# Editing a nanobody against a YmaF family protein

The surface covered by the binder, on a YmaF family protein from Heliobacterium mobile, consisted of short β-strands and neighbouring loops. It presented phenylalanines and aliphatic side chains among small polar residues, with an aspartate on one loop. The binder was a 123-residue nanobody (VHH) that met this surface with both its CDR loops and its framework.

Target sequence: MSMLHTHRFSFLTNRAKNHRHRMSGFTTYKADVPGHRHVFFGSTTLSLDHVHFFTNVTGPPVRVRGGEHFHRMRGRTSFILGHSHAYNGRSQLDRDLPTIR

Starting nanobody sequence: QVQLVESGGGLVQAGGSLRLSCAASESTLRIHYMGWFRQAPGPEREFVATINSGGDNIYYRNSVKGRFTISRDNAKNTVYLQMNNMKPEDTAVYYCAAQIISDLEEGRGSLYWGQGTQVTVSS

The two are predicted to dock like this:
Amino acid sequence: MSMLHTHRFSFLTNRAKNHRHRMSGFTTYKADVPGHRHVFFGSTTLSLDHVHFFTNVTGPPVRVRGGEHFHRMRGRTSFILGHSHAYNGRSQLDRDLPTIR
Amino acid sequence: QVQLVESGGGLVQAGGSLRLSCAASESTLRIHYMGWFRQAPGPEREFVATINSGGDNIYYRNSVKGRFTISRDNAKNTVYLQMNNMKPEDTAVYYCAAQIISDLEEGRGSLYWGQGTQVTVSS
């Protein structure tokens, strides 16, 4: 049975209409095979009395010293209240103990 | 095709209460966030409240905190908005919204909207 892992993420969107939102959560679980990517979705934090939603797929793994990896997270939030926010962040490194049956 | 069906709108006196409901048409959909937005005459649509599938991540616009409560019943794919101590400025068409994830491998999803239900608060 393949080991599945997830990544935590927490980063700010780019500025739009003179404000930002934070995007936070955990990606979907995936096996650590070459070229794998995770899906992420959720709601931003509240900023200026509103939220946006996001649904996207990460880039491929970016390996770092020690064999751990992160993924780039790029896209745009939902268009709500006349605007959306671009984002260009990255996940945290893979977690030590993500076991999914 | 997904349909969001809203109910519970109507006319209420200031200080009164209403409860809105919104049900998604298909039980096999992967629905994550559900929420409420509203459109008053003239101005842009505004955010009211959201709730995630687990019920543990909830946001409200500041002007409704303490008066409105969002909740959901995942078995029925239904979100509710309990509106208490209503004020004339709450008058609007209320729209249900749902974040539906259509493809967990490609990261595809969309925000779906209901038809809207009119809420009118008389002074």

Structures and binding changes alike were computed by a predictive model, and none was measured. Residues are numbered sequentially along each chain, without an antibody numbering scheme. Each trial edited the nanobody and was compared with the reference, the best design up to that point.

## Trial 1: Y59W+L104Y

Y59 in CDR2 lay against target T45, L46 and V51, and L104 in CDR3 against target F41. With both enlarged, the starting design was predicted to remain the better binder, and it stayed the reference. W59 and Y104 touched the same residues as their predecessors, so the added bulk found no new partners, and the contacts did not explain the decline.

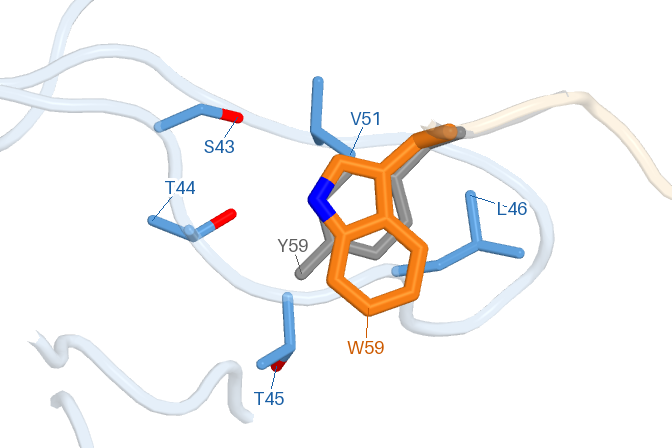
Y59W beside target S43, T44, T45, L46 and V51, with the old side chain gray, the new one orange and target residues blue. Dashes in these pictures mark polar contacts in a single prediction; the description keeps to bonds found in a majority of the models.

## Trial 2: H32F+S53L

H32 in CDR1 rested on target F41, while S53 in CDR2 had no lasting contact. By the model's reckoning, the variant was a stronger binder, and it became the reference.

F32 stayed on target F41, and L53 remained off the interface. Binder Y33 gained a hydrogen bond to the target S43 backbone, and framework F37 and R45 reached target L81, although binder Q99 lost its bond to the target F54 backbone. Phenylalanine is less polar than histidine and may have suited the target's ring better, but the two edits were not separated.

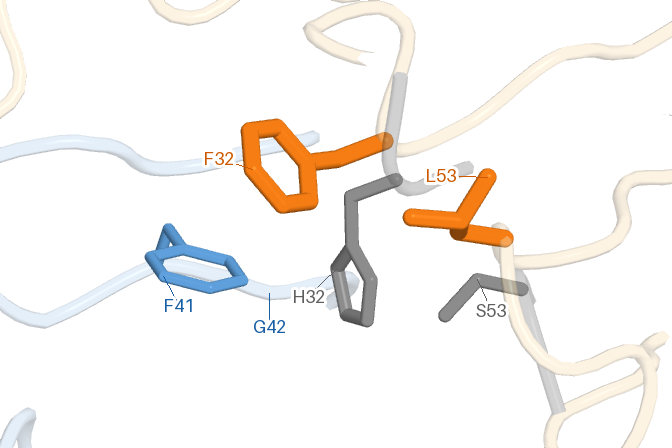
H32F and S53L, with target F41 and G42.

## Trial 3: T50L+R108S

T50 in CDR2 packed against target F53, and R108 in CDR3 grazed target T55. According to the prediction, the edits made the binder worse at holding the target, and they were dropped.

L50 still met target F53, while S108 lost touch. The binder's contacts were rearranged: F37 reached target F53, E44 replaced F37 and R45 on target L81, and Q99 bonded to the target G42 backbone as Y33 released that of S43. The larger leucine may have shifted how the binder sat.

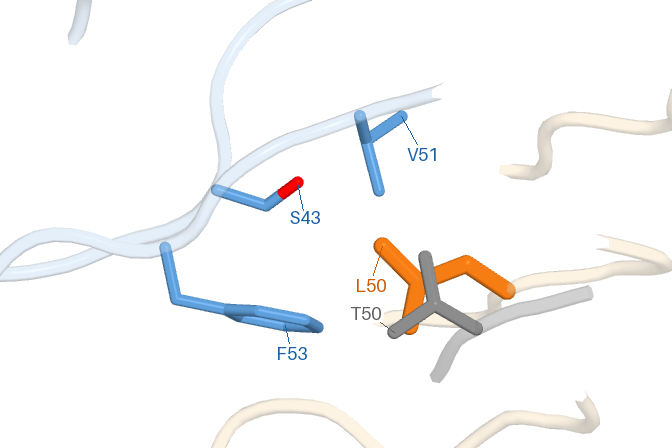
T50L, with target S43, V51 and F53.

## Trial 4: Y33N+I101T

Y33 in CDR1 covered target G42, S43 and F53 and hydrogen-bonded to the S43 backbone. I101 in CDR3 lay against target F41 and T55. Once both were replaced, the modelled grip was looser than that of the reference, which was retained.

N33 kept target F53 and bonded to the G42 backbone, but T101 made no persistent contact. Binder T50 reached target V51, and binder Q99 recovered its bond to target F54. These gains apparently did not offset the lost packing, threonine being shorter and more polar than isoleucine.

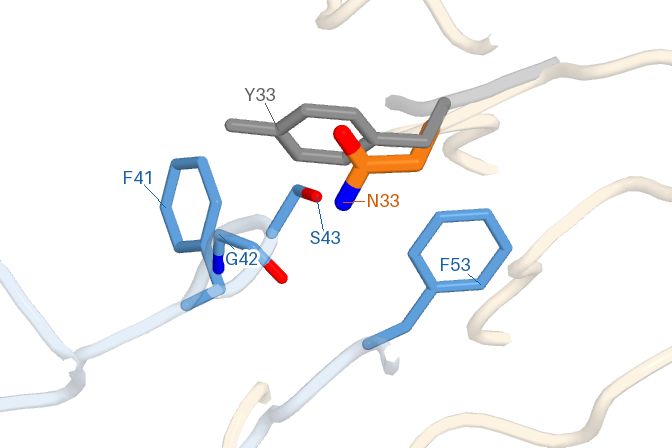
Y33N, with target F41, G42, S43 and F53.

## Trial 5: Y33N+I100V

Y33, on target G42, S43 and F53, again became asparagine, this time alongside an edit at I100, a CDR3 residue with no regular contact. Grafting the pair onto the reference improved its predicted grip, and both edits were carried forward.

N33 touched only target F53, and V100 stayed off the interface. Binder Q99 gained bonds to the target G42 and F54 backbones and binder L104 settled on target F41, while a backbone bond between binder G107 and target N56 disappeared. The smaller residue at 33 may have left Q99 more room. The contrast with trial 4 suggested that I101T had been the liability there, though I100V might also have helped here.

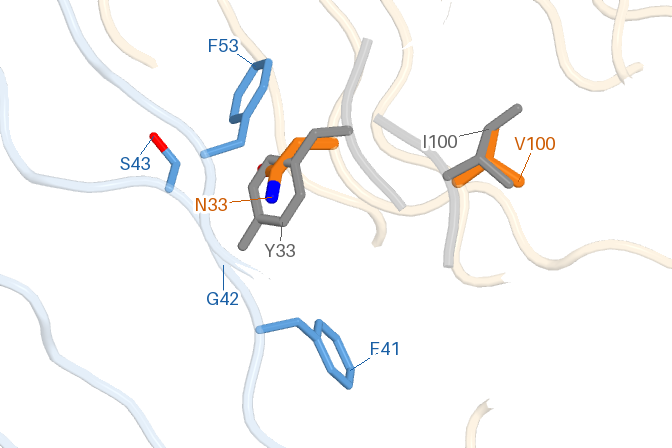
Y33N and I100V, with target F41, G42, S43 and F53.

## Trial 6: F32Y+N33H

In CDR1, F32 sat on target F41 and N33 on target F53. The variant showed reduced binding in the model and was set aside.

Y32 kept target F41. H33 recovered the contacts of the original tyrosine, including the bond to the target S43 backbone, but binder Q99 no longer packed on target F53. A ring at 33 may have competed with Q99 for space, or the added hydroxyl at 32 may have been unwelcome.

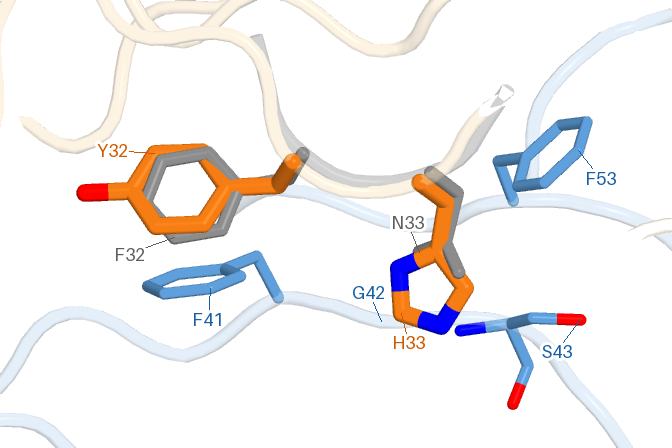
N33H and F32Y, with target F41, G42, S43 and F53.

## Trial 7: E106D+G107E

In CDR3, E106 brushed target R37, V39 and V57, and G107 brushed target V39, T55 and N56. With these edits in place, the reference was predicted to be by far the better binder, and it was kept.

D106 lost contact, E107 only grazed target T55, and binder L104 left target F41. Glycine permits close approach and unusual backbone angles, so a side chain at 107 plausibly distorted the loop.

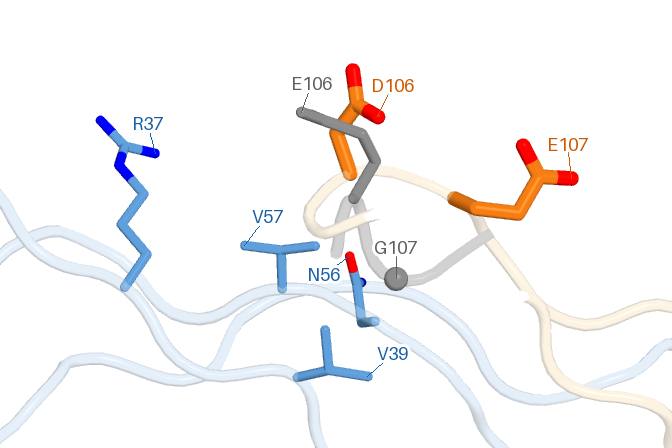
G107E and E106D, with target R37, V39, N56 and V57.

## Trial 8: L104H+G107R

L104 packed against target F41, and G107 lay lightly against target V39, T55 and N56. By the model's reckoning, the variant was a much weaker binder, and it was discarded.

R107 reached target V57, but H104 had no stable partner. Oppositely charged replacements at 107 had now both accompanied large losses, which pointed to size or backbone shape more than the sign of the charge. Both variants had also lost the packing of binder residue 104 on target F41.

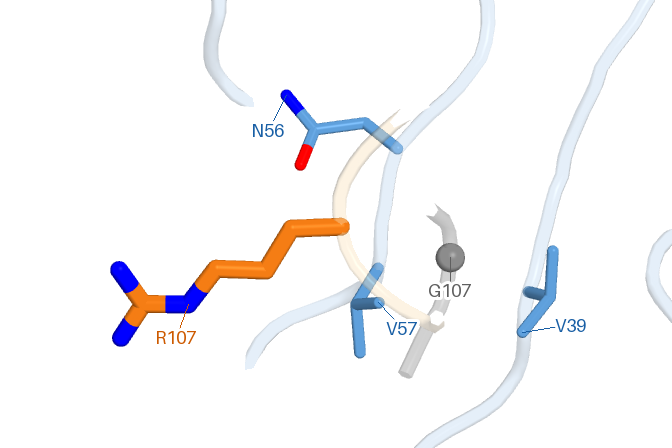
G107R, with target V39, N56 and V57.

## Trial 9: E105L+G109S

In CDR3, E105 formed a salt bridge with target K30, and G109 skimmed target T55. According to the prediction, the edits left the binder about as good at holding the target, so the reference was unchanged.

L105 gave up the salt bridge and only grazed target V39, while S109 packed against and hydrogen-bonded to target T55. Binder N33 took over the bond to the target G42 backbone from Q99, binder Y59 reached target T44, and binder I101 left target T55. Gains and losses may have cancelled.

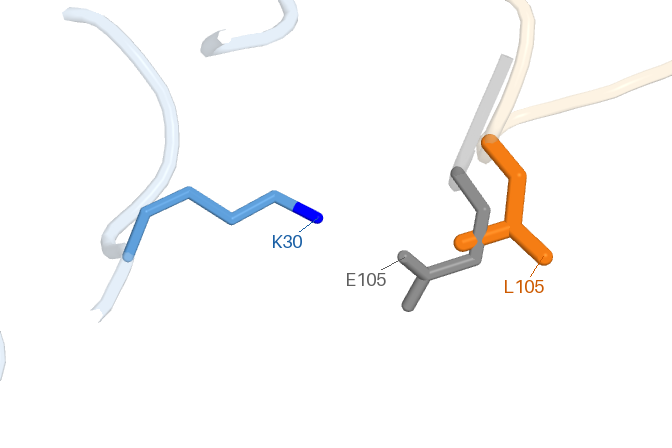
E105L, with target K30.

## Trial 10: R30I+N57Q

Neither R30 in CDR1 nor N57 in CDR2 had a sustained contact with the target. Once both edits were made, the binder was predicted to grip more tightly, and this variant became the reference.

I30 remained off the interface, and Q57 just reached target S43. Binder F32 extended its packing to target G42, and binder G107 regained its backbone bond with target N56. The benefit therefore seemed indirect, perhaps arising from better-seated loops, and could not be assigned to either edit.

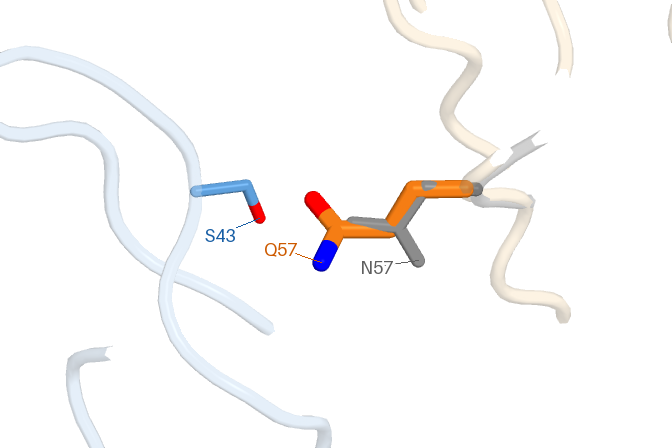
N57Q, with target S43.

## Trial 11: F32M+E105R

F32 covered target F41 and G42, and E105 paired with target K30. Grafting these edits onto the reference loosened its computed grip, and they were not kept.

M32 held only target F41 and R105 grazed target V39, although binder T50 gained target V51. A flexible chain probably covered the glycine less well than a flat ring, and arginine put a positive charge where an acid had met the target's lysine.

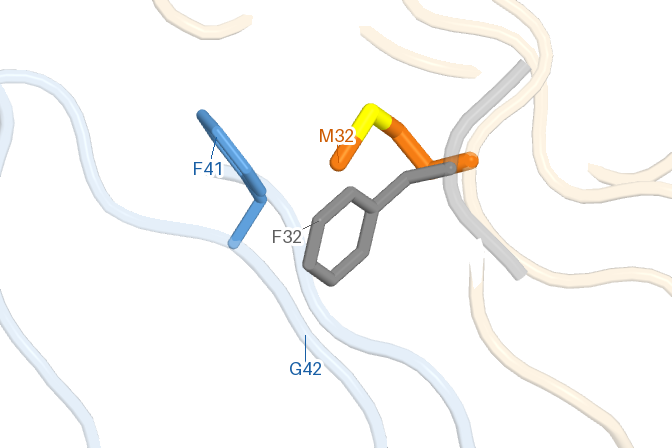
F32M, with target F41 and G42.

## Trial 12: I30R+F32H

I30, which had no contact, and F32, on target F41 and G42, reverted to their starting identities. The variant showed reduced predicted binding, and the reference stood.

R30 barely reached target F41, H32 kept F41 but not G42, and binder G107 lost its bond with target N56. This was consistent with a preference for nonpolar residues in this part of CDR1, without showing which position mattered more.

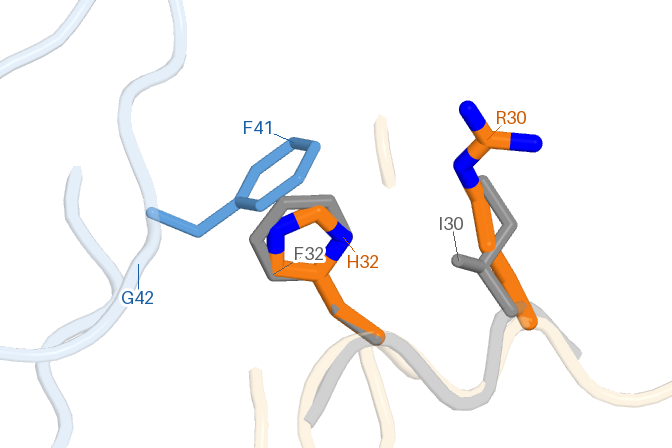
F32H and I30R, with target F41 and G42.

## Trial 13: G55S+E106R

G55 in CDR2 had no steady partner, and E106 lightly touched target V39 and V57. Had these edits gone ahead, the model expected a poorer binder than the reference, so they were left out.

S55 stayed off the interface, and R106 grazed only target V57. Binder Q99 lost its bonds to the target G42 and F54 backbones. The positive charge may have been poorly placed near target R37, or losing the glycine may have altered CDR2.

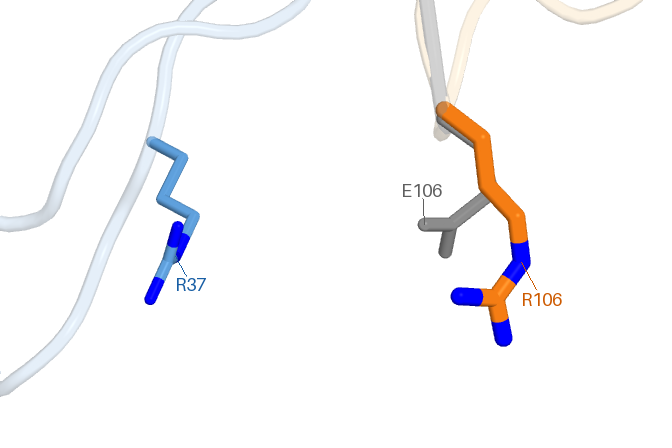
E106R, with target R37.

## Trial 14: Y59F+L104D

Y59 rested on target T45, L46 and V51, and L104 on target F41. By the model's reckoning, the variant was a weaker binder than the reference, and it was not adopted.

F59 preserved the tyrosine's packing. D104 left target F41 and only grazed V39, and binder G107 lost its bond with target N56. The aspartate was the likelier cause, since a short, charged side chain is a poor partner for a nonpolar patch.

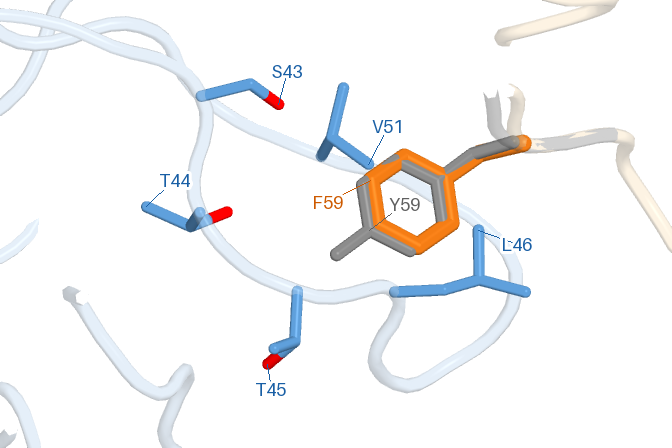
Y59F, with target S43, T44, T45, L46 and V51.

## Trial 15: L104M+L111P

In CDR3, L104 met target F41, and L111 met target F53 and I80. According to the prediction, the edits made the binder worse at holding the target, and the reference remained.

P111 kept both partners, whereas M104 only brushed target V39 and V57. Binder I101 left target T55, and the links from binder E105 to target K30 and from binder G107 to target N56 broke. Such widespread losses suggested a reshaped CDR3, possibly because proline restricts the backbone.

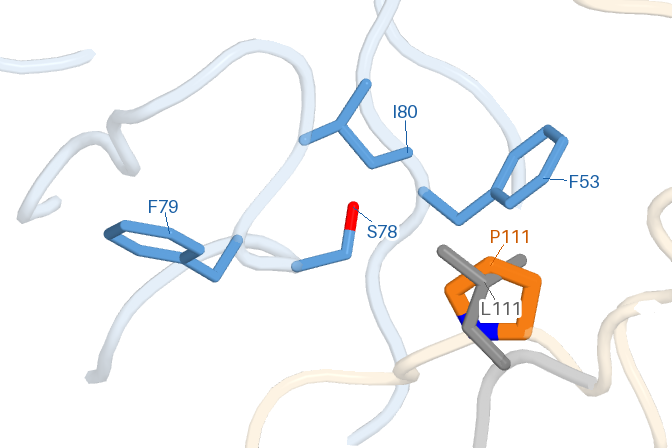
L111P, with target F53, S78, F79 and I80.

## Trial 16: Y59D+L104V

Y59, on target T45, L46 and V51, and L104, on target F41, were both shortened. Once this was done, the binder was expected to grip more loosely than the reference, which was kept.

D59 retained only target V51, and V104 slipped from target F41 to a faint contact with V39. Binder N33 gained a bond to the target G42 backbone, apparently too little to make up for the lost hydrophobic coverage.

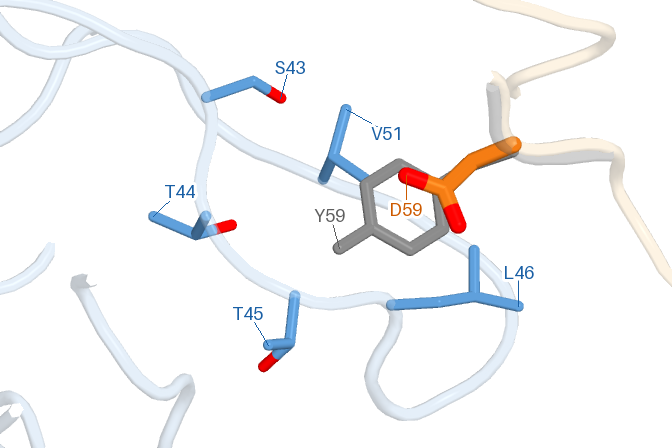
Y59D, with target S43, T44, T45, L46 and V51.

## Trial 17: Y59A+E105M

Y59 spanned target T45, L46 and V51, and E105 formed the salt bridge with target K30. Grafting the edits onto the reference weakened its predicted hold, and both were dropped.

A59 scarcely touched target V51, and M105 scarcely touched target V39. Because the salt bridge had been lost without a net penalty in trial 9, removal of the ring was the more probable cause, though S109 may have compensated in that trial.

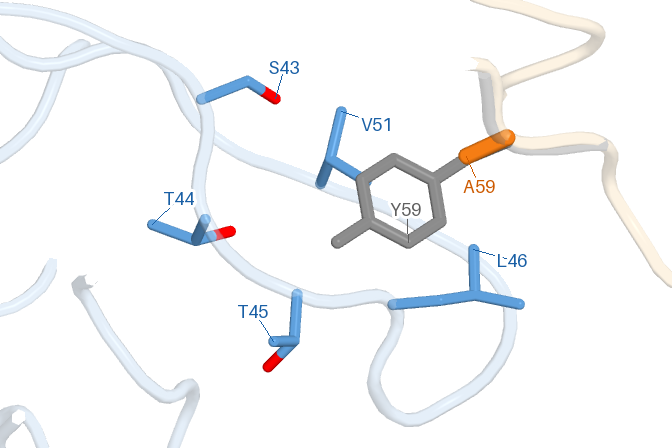
Y59A, with target S43, T44, T45, L46 and V51.

## Trial 18: Y59F+R108L

Y59 packed against target T45, L46 and V51, while R108 made marginal contact with target T55. The variant showed essentially unchanged binding in the model, and the reference was retained.

F59 kept the tyrosine's partners and added target T44, while L108 stayed marginal on target T55. Neither the hydroxyl at 59 nor the charge at 108 appeared essential, which supported L104D as the liability in trial 14.

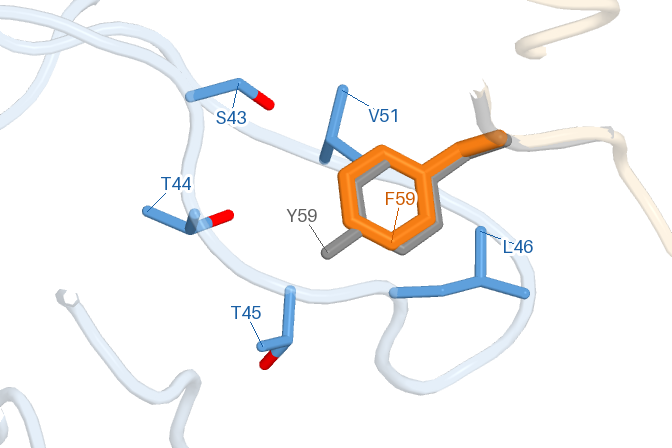
Y59F, with target S43, T44, T45, L46 and V51.

## The resulting design

The best design overall came from trial 10 and carried R30I+H32F+Y33N+S53L+N57Q+I100V. It was predicted to bind far better than the starting nanobody, and its interface was modelled with confidence.

Final nanobody sequence: QVQLVESGGGLVQAGGSLRLSCAASESTLIIFNMGWFRQAPGPEREFVATINLGGDQIYYRNSVKGRFTISRDNAKNTVYLQMNNMKPEDTAVYYCAAQVISDLEEGRGSLYWGQGTQVTVSS

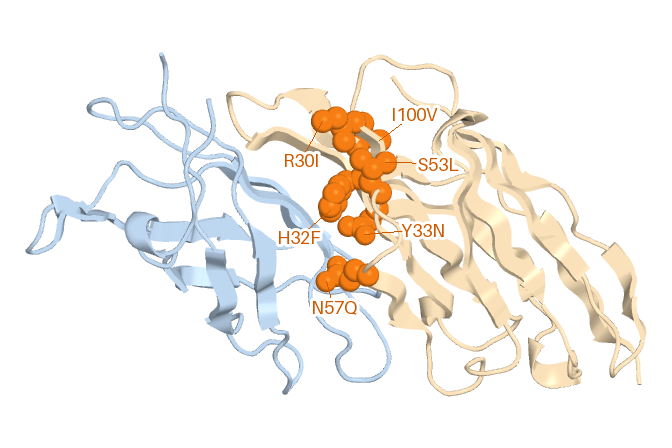
The whole final complex, with the target pale blue, the binder pale orange and the side chains that differ from the start as orange spheres.

## What this target wants from a binder

The predictions favored nonpolar cover for target F41, supplied by binder F32, I101 and L104. Every variant that replaced one of these fared worse in the model, though always with a second edit present. On the target T45, L46 and V51 patch they favored an aromatic ring at binder position 59, either tyrosine or phenylalanine. Around target F53, they favored a compact asparagine at binder position 33, leucine at 111, and Q99 hydrogen-bonding to target T55 and the G42 and F54 backbones.

The framework also carried part of the modelled interface, although these positions were never varied. Binder F47 packed on target L46, H50 and V51, binder F37 on target I80 and L81, and binder R45 on target L81. Target D49 formed a salt bridge with binder R61 and a hydrogen bond with the backbone of binder N62.

In CDR3, the predictions favored keeping G107, whose backbone bonded with that of target N56, while the salt bridge from binder E105 to target K30 appeared more negotiable. They weighed most heavily against variants with long, charged side chains at 107. They also disfavored variants with small or polar residues at 59, 101 or 104, or proline at 111. Extra contacts alone did not guarantee a predicted gain, and every improvement included an edit with no steady target contact, so residues that shape the loops deserve attention too.